# A helical minibinder against ribosome-binding factor A

Ribosome-binding factor A is a bacterial protein that helps the small ribosomal subunit mature. The version studied here came from the Nitrospinae/Tectomicrobia group. Its binding site comprised a helix near the N-terminus, an adjacent strand, nearby loops and a long C-terminal helix, with hydrophobic patches set among charged side chains.

Target sequence: MQYPRAARVAELIHAELSSLLLKEVKDPRVKNVVITRVEVSRDMRLATAHFSRYGEGRGSEEEIAEGLIGLDRAVGFLRAKLGERLELRVVPNLRFLVDRGVAYSDEIERLLAGIRKRERRKKEAR

The binder was a 66-residue protein with three helices.

Starting sequence: QMSPREFSFFLINMVIVLKLEGEYTKEEIREIARKVVEKLKKEVPQLSAEERERRLERAMDVVFER

Co-folded model of the target and the binder:
Amino acid sequence: MQYPRAARVAELIHAELSSLLLKEVKDPRVKNVVITRVEVSRDMRLATAHFSRYGEGRGSEEEIAEGLIGLDRAVGFLRAKLGERLELRVVPNLRFLVDRGVAYSDEIERLLAGIRKRERRKKEAR
Amino acid sequence: QMSPREFSFFLINMVIVLKLEGEYTKEEIREIARKVVEKLKKEVPQLSAEERERRLERAMDVVFER
Repeated sequence: MQYPRAARVAELIHAELSSLLLKEVKDPRVKNVVITRVEVSRDMRLATAHFSRYGEGRGSEEEIAEGLIGLDRAVGFLRAKLGERLELRVVPNLRFLVDRGVAYSDEIERLLAGIRKRERRKKEAR
Repeated sequence: QMSPREFSFFLINMVIVLKLEGEYTKEEIREIARKVVEKLKKEVPQLSAEERERRLERAMDVVFER
């Protein structure tokens, strides 16, 4: 019981929140929102989910604002679903913050670019 | 260098991004993810190859299982 539960709960919330946003929230304002990381307070009463956007115009102020509005509108639904799926006695409050890591989608894009080139060569050699 | 938790976040996010692009089958996404994991193994030296694969499988399940 002395292990930090907050780190484990953060991983669970991240996974479940990512699944919910992908599969169950239909608000177009959150369609390309990616939850980049989750931090849970030590008393487990607050979960801070950092987000960015994927695709064209990622990180534009308009798209960030739309994403935040959509996330805030969905927060009650998301919190209720987290409580159900994770069977938590005390469900942390959710807050959303923009992830200012500009390189996050650039880092993924660079890794994918190299992999796409190798997969193309592999298909051409068949 | 990344913590094991950051590694898990990254894997889930990468699988989601690949799925959203719509150009890959589930198995192609798994293979791409394995290649990325191999490139990142030095960034998470505290995880064995088995632990990295387990986390990749979990990320696939998060995205593709109901």

All structures were modelled, and all effects on binding were predicted from them rather than measured. Each variant made one mutation in the running best, which at first was the starting design.

## The first helix and its adjoining loop

The mutation Tyr24 to Thr shortened a binder loop residue that only grazed the target's Arg116. It rendered the binder far less sticky in the prediction. No reliable binding pose emerged. So faint a contact did not explain the loss, although the ring may have supported the binder's own fold.

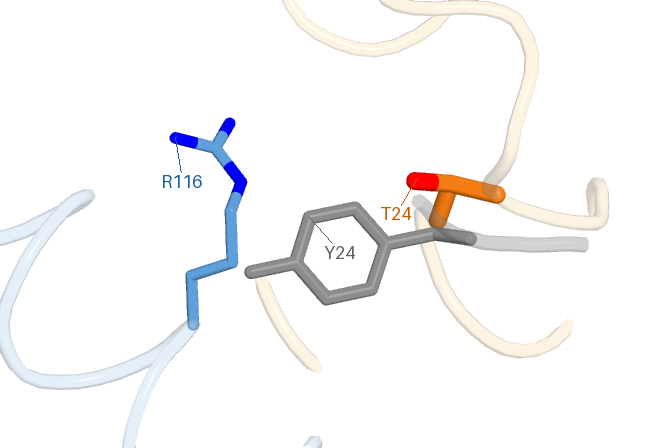
Tyr24 to Thr near target Arg116, with the old side chain in gray, the new one in orange and target residues in blue. Only one of the repeated predictions is pictured each time, with dashes for its possible hydrogen bonds; some don't hold up in repeat predictions, and the text doesn't count them.

Asn13 to Gln lengthened a side chain that hydrogen-bonded to the target's His14 and to the backbone of its Ile35 and Thr36, while resting against its Val34. Judged against the running best, the variant's predicted hold was far looser. It could not be placed with confidence. Since glutamine retains the amide, the likely fault was reach: hydrogen bonds to a backbone leave little allowance for an extra methylene.

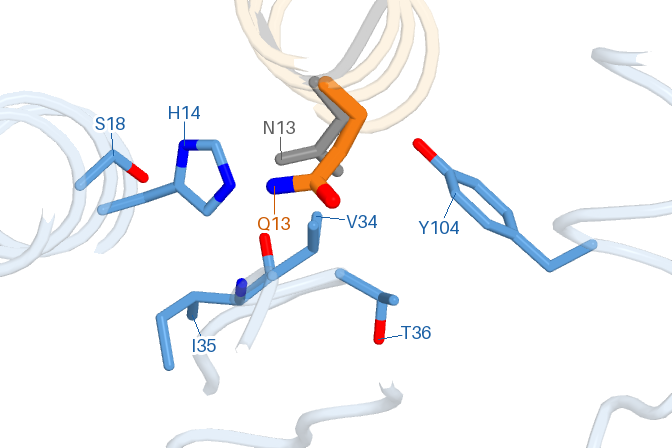
Asn13 to Gln, laid onto the earlier pose, with target His14, Val34, Ile35 and Thr36.

Val17 to Ile enlarged a residue lying against the target's Tyr54 and Leu112. Predicted binding surpassed that of the running best, and the mutation was carried forward. Ile17 met target Val34 and Tyr54, suggesting that the added carbon filled this hydrophobic patch better. Elsewhere, binder Ile16 reached target Ser18 and binder Arg5 hydrogen-bonded to target Gln2, while binder Glu21 parted from target Tyr54.

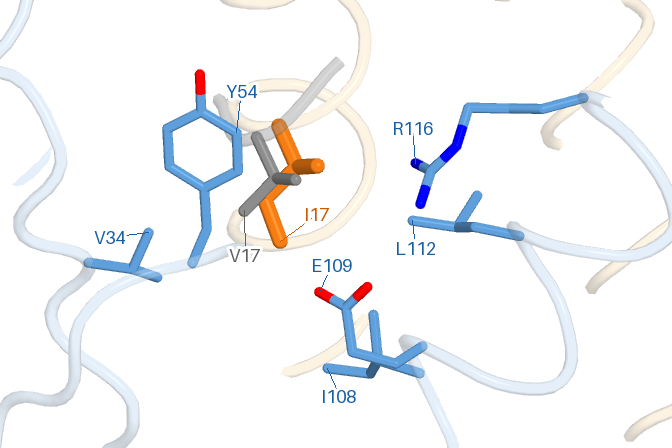
Val17 to Ile among target Val34, Tyr54, Ile108 and Leu112.

Ile12 to Ser put a small polar group where the binder had pressed against the target's His14 and Ala15. With this mutation, affinity was expected to fall steeply. The variant had no dependable pose, probably because serine could not replace the nonpolar surface buried against that helix.

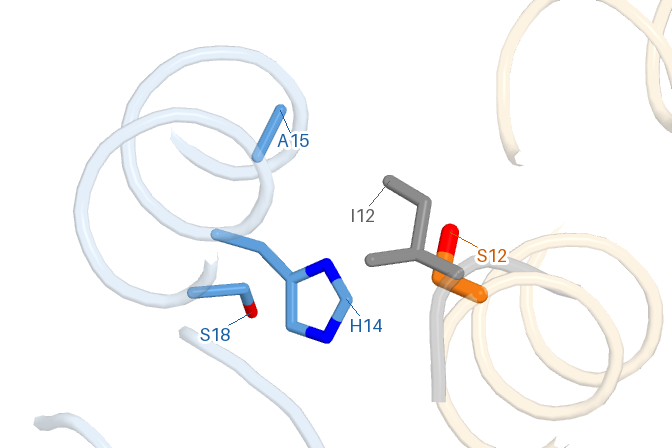
Ile12 to Ser beside target His14, Ala15 and Ser18.

Ile16 to Leu moved the branch point of a side chain touching the target's Ser18. This yielded a binder predicted to grip far less firmly than the running best. No convincing complex formed in the model. The two residues are isomers, so shape presumably mattered more than size or hydrophobicity.

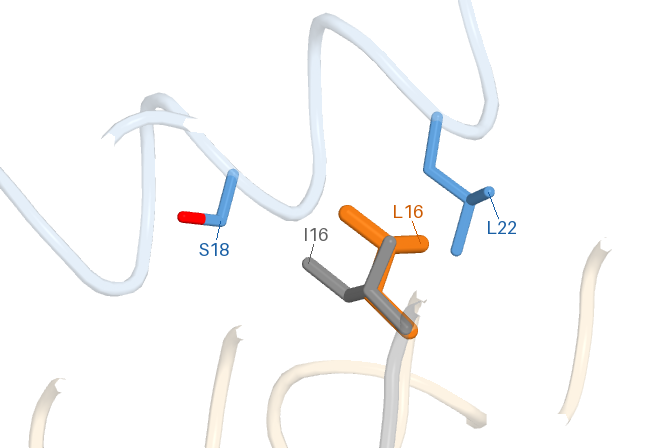
Ile16 to Leu, laid onto the earlier pose, with target Ser18 and Leu22.

Phe9 to His exchanged the ring that lay across the target's Glu11, His14 and Arg37. The computed verdict was weaker binding. Binder His9 still met target His14 and Arg37 but no longer Glu11, and nearby hydrogen bonds rearranged. The smaller, more polar ring probably covered this surface less well.

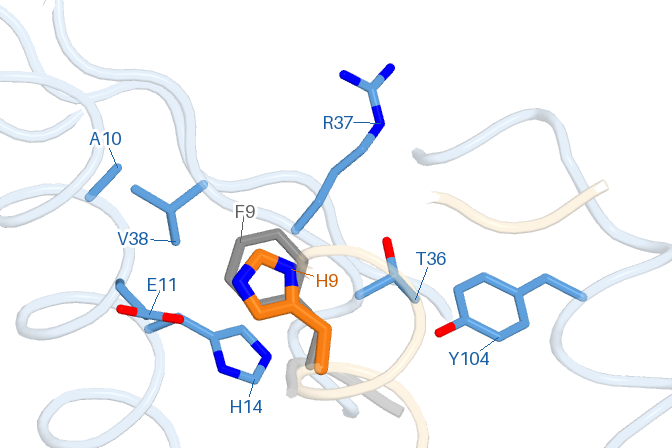
Phe9 to His with target Glu11, His14, Arg37 and Val38.

## The third helix

Val62 to Thr swapped a methyl for a hydroxyl in a residue that touched the target's Ala15 and made a backbone hydrogen bond to its Lys23. The modelled binder became less sticky toward the target. Both contacts survived, although binder Arg5 lost its bond to target Gln2. A plausible cost was the partial burial of a hydroxyl against a nonpolar neighbour.

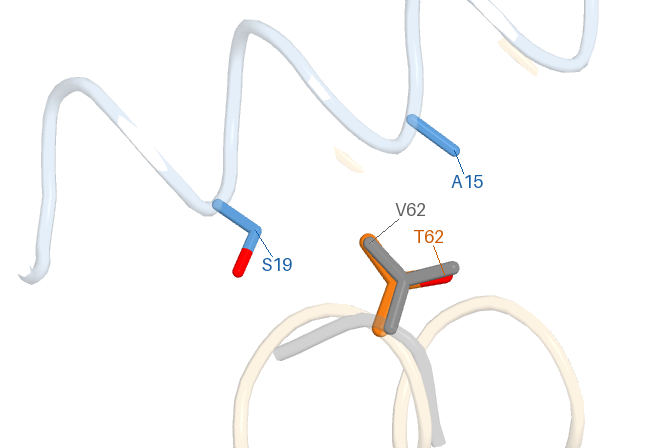
Val62 to Thr beside target Ala15 and Ser19.

Val62 to Ile added a carbon at the same contact with target Ala15. The predicted hold was much looser than that of the running best, and the variant's placement was uncertain. Together with the threonine result, this suggested a snug site suited to a side chain both small and nonpolar.

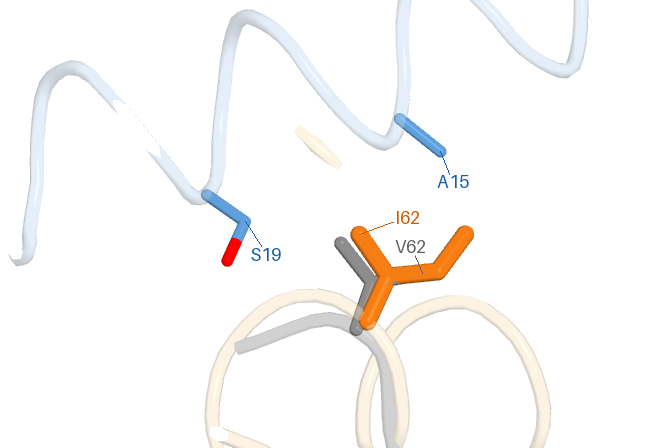
Val62 to Ile, laid onto the earlier pose, with target Ala15 and Ser19.

## Polar positions along the first helix

Glu21 to Asp shortened an acidic residue that, in the running best, only brushed the target's Arg116. Computed binding resembled that of the running best, so Glu21 stayed. Asp21 formed a salt bridge with that arginine. Exposed ion pairs compete with water, which may be why the bridge brought no clear benefit.

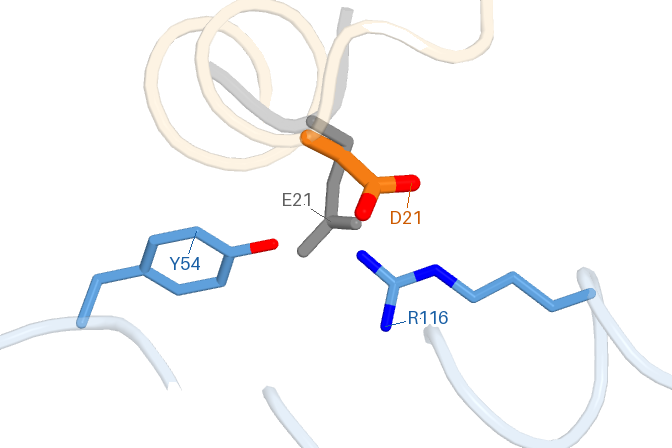
Glu21 to Asp with target Tyr54 and Arg116.

Ser8 to Gly removed a side chain in marginal contact with the target's Glu11. With glycine there, affinity was predicted to fall. Gly8 made no lasting contact with the target. Little contact had been there to lose, so glycine's tendency to destabilize helices may have contributed.

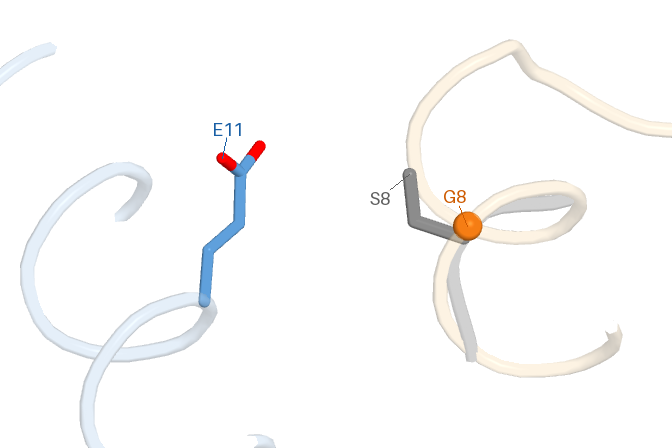
Ser8 to Gly beside target Glu11.

## Near the ends of the binder chain

Glu65 to Gly stripped the side chain from a tail residue that made a backbone hydrogen bond to the target's Lys23. The resulting binder was predicted to grip more firmly and became the running best. The backbone bond remained. Binder Arg58 gained a salt bridge to target Glu11 and binder Glu21 regained its hydrogen bond to target Tyr54, while binder Arg5 released target Gln2. A more flexible tail may have let the binder settle more favorably.

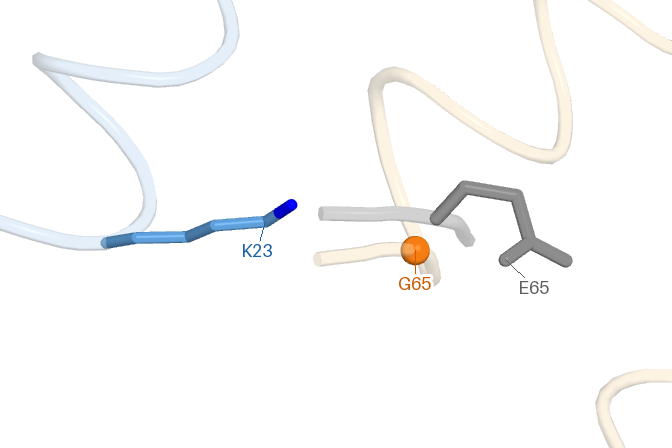
Glu65 to Gly beside target Lys23.

Arg5 to Leu replaced a long, charged side chain resting on the target's Ala7 and Glu11. The prediction was for better binding, and Leu5 was kept. It touched the same residues, while binder Ser8 now packed against and hydrogen-bonded to target Glu11, from which binder Phe9 withdrew. Binder Glu23 also gained a backbone hydrogen bond to target Lys123. Arginine had formed no salt bridge here, so a compact hydrocarbon probably supplied the same packing at less cost.

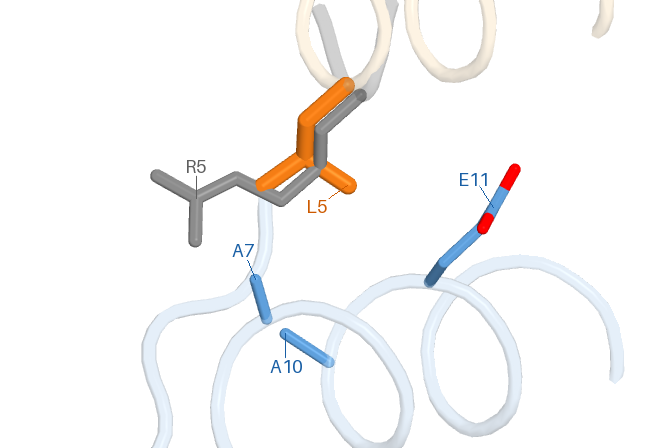
Arg5 to Leu with target Ala7, Ala10 and Glu11.

Leu5 to Phe brought an aromatic ring to that contact with target Ala7 and Glu11. It left the binder less sticky in the model. The local partners were unchanged, but other contacts shifted, and binder Phe9 lost its packing against target Val38. The larger ring may have disturbed the seating of the helix.

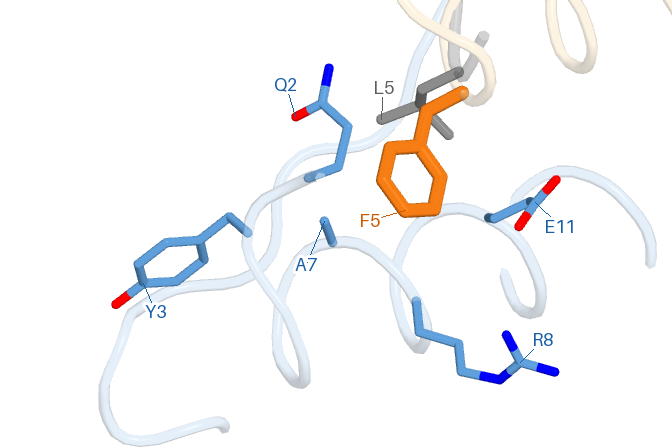
Leu5 to Phe with target Tyr3, Ala7, Arg8 and Glu11.

Ser8 to Phe replaced the hydroxyl now bonded to the target's Glu11. Relative to the running best, the computed hold was far looser. The binder shifted its pose, leaving Phe8 just skimming target Leu111 and separating binder Leu20 from target Tyr54. The ring could not make serine's hydrogen bond and was probably too large for its place.

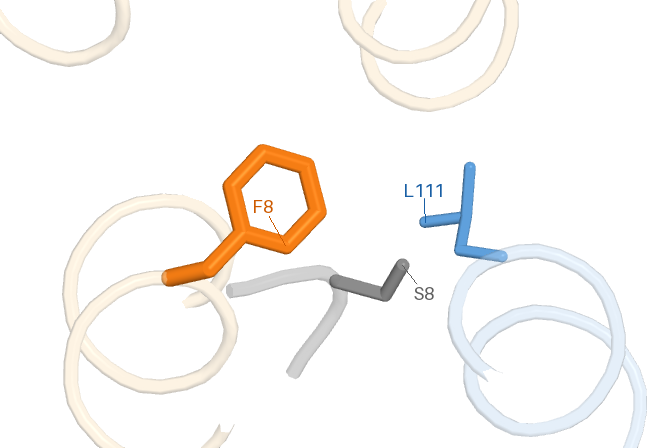
Ser8 to Phe near target Leu111, with the old binder laid onto the new pose.

## The second helix and the flanks of the interface

Glu28 to Ser removed the charge from a residue salt-bridged to the target's Lys123. Predicted binding trailed far behind that of the running best. Ser28 found no steady partner, binder Glu23 lost its backbone bond to the same lysine, and binder Ile32 left target Glu119. Despite some new packing elsewhere, the outcome suggested that the bridge had helped secure this end of the target's C-terminal helix.

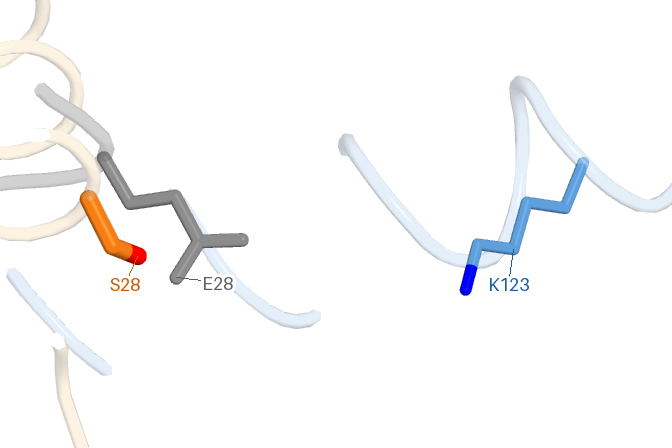
Glu28 to Ser beside target Lys123.

Gly65 to Tyr placed a large ring on the tail residue whose backbone bonded to the target's Lys23. For a binder carrying it, expected affinity dropped sharply. Tyr65 lay against target Ile69 instead. Binder Val62 also lost its bond to target Lys23, and binder Asn13 its bond to the backbone of target Thr36. The ring apparently drew the tail away from a more useful position.

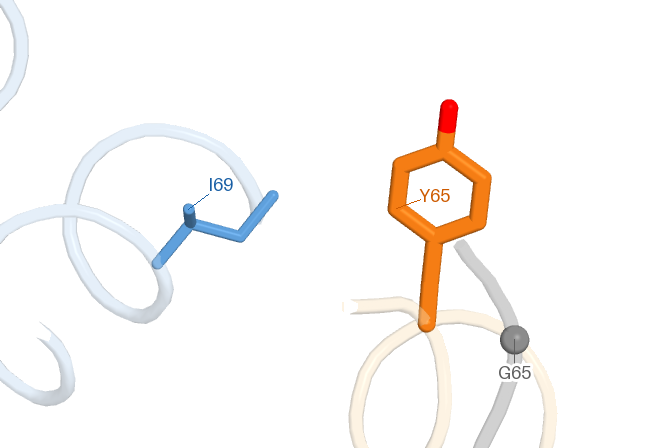
Gly65 to Tyr near target Ile69, with the old binder laid onto the new pose.

Leu40 to Phe enlarged a residue leaning on the target's Leu111. It gave a binder modelled to grip about as firmly as the running best, and Leu40 was retained. Phe40 met the same target leucine, suggesting room for a ring but little more surface to bury.

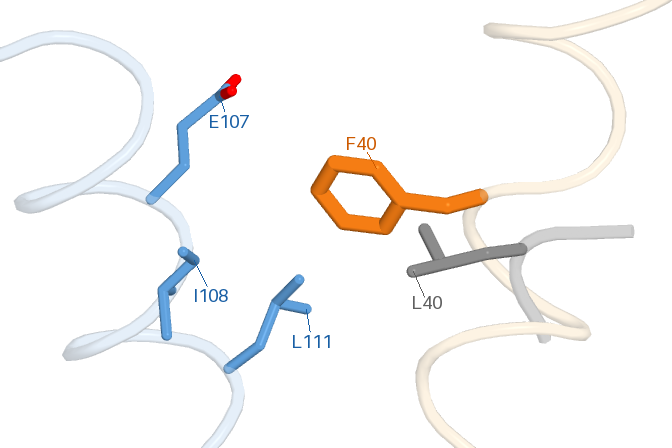
Leu40 to Phe with target Glu107, Ile108 and Leu111.

Ser8 to Leu put a branched hydrocarbon in place of the serine bonded to the target's Glu11. The computed verdict was far weaker binding, with no trustworthy pose. Considered with glycine and phenylalanine, leucine pointed to a position that needed a small side chain, preferably one able to donate a hydrogen bond.

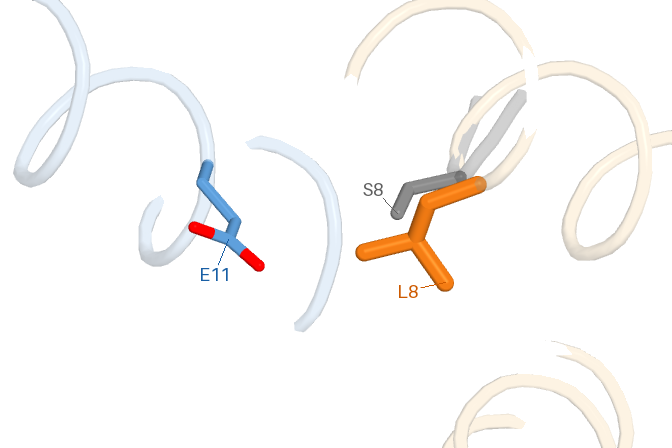
Ser8 to Leu beside target Glu11.

Leu40 to Gln introduced a polar amide at the contact with the target's Leu111. The binder was predicted to be neither appreciably more nor less sticky, and the running best stood. Gln40 preserved that contact, although binder Glu23, Ile32 and Lys39 lost contacts along the target's C-terminal helix. Tolerance of both a ring and an amide suggested a partly exposed position.

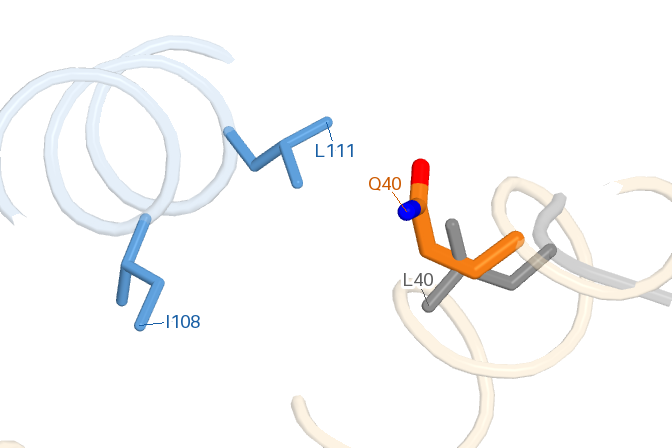
Leu40 to Gln with target Ile108 and Leu111.

## The interface as a whole

The best design overall carried Val17 to Ile, Glu65 to Gly and Arg5 to Leu. Its predicted binding was far better than that of the starting design, and its interface was modelled with confidence.

Final sequence: QMSPLEFSFFLINMVIILKLEGEYTKEEIREIARKVVEKLKKEVPQLSAEERERRLERAMDVVFGR

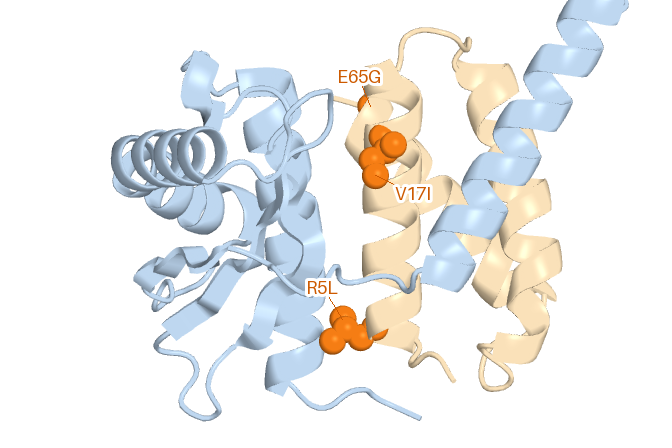
The final complex, with the target in pale blue, the binder in pale orange and the side chains that differ from the start as orange spheres.

The predictions favored a closely fitted first helix as the core of the interface. On the binder, this meant Phe9 and Ile12 covering the surface around target His14, with Asn13 bonding to that histidine and to the target's strand backbone. Isoleucine was preferred at binder positions 16 and 17, a medium aliphatic residue at 5, and a small hydroxyl at 8, facing target Glu11.

Around that core, they favored binder Glu28 opposite target Lys123, a small nonpolar Val62 against target Ala15, and Gly65 in the binder's tail, where the backbone engaged target Lys23. Binder Tyr24 was worth keeping despite its scant contact, whereas position 21 accepted either acid and position 40 accepted varied chemistry. The changes to avoid in the binder were aromatic bulk at 5 and 65, bulk or glycine at 8, added polarity at 9, 12 and 62, and loss of the charge at 28. At 13, 16 and 62, even one extra carbon or a shifted branch carried a large predicted cost.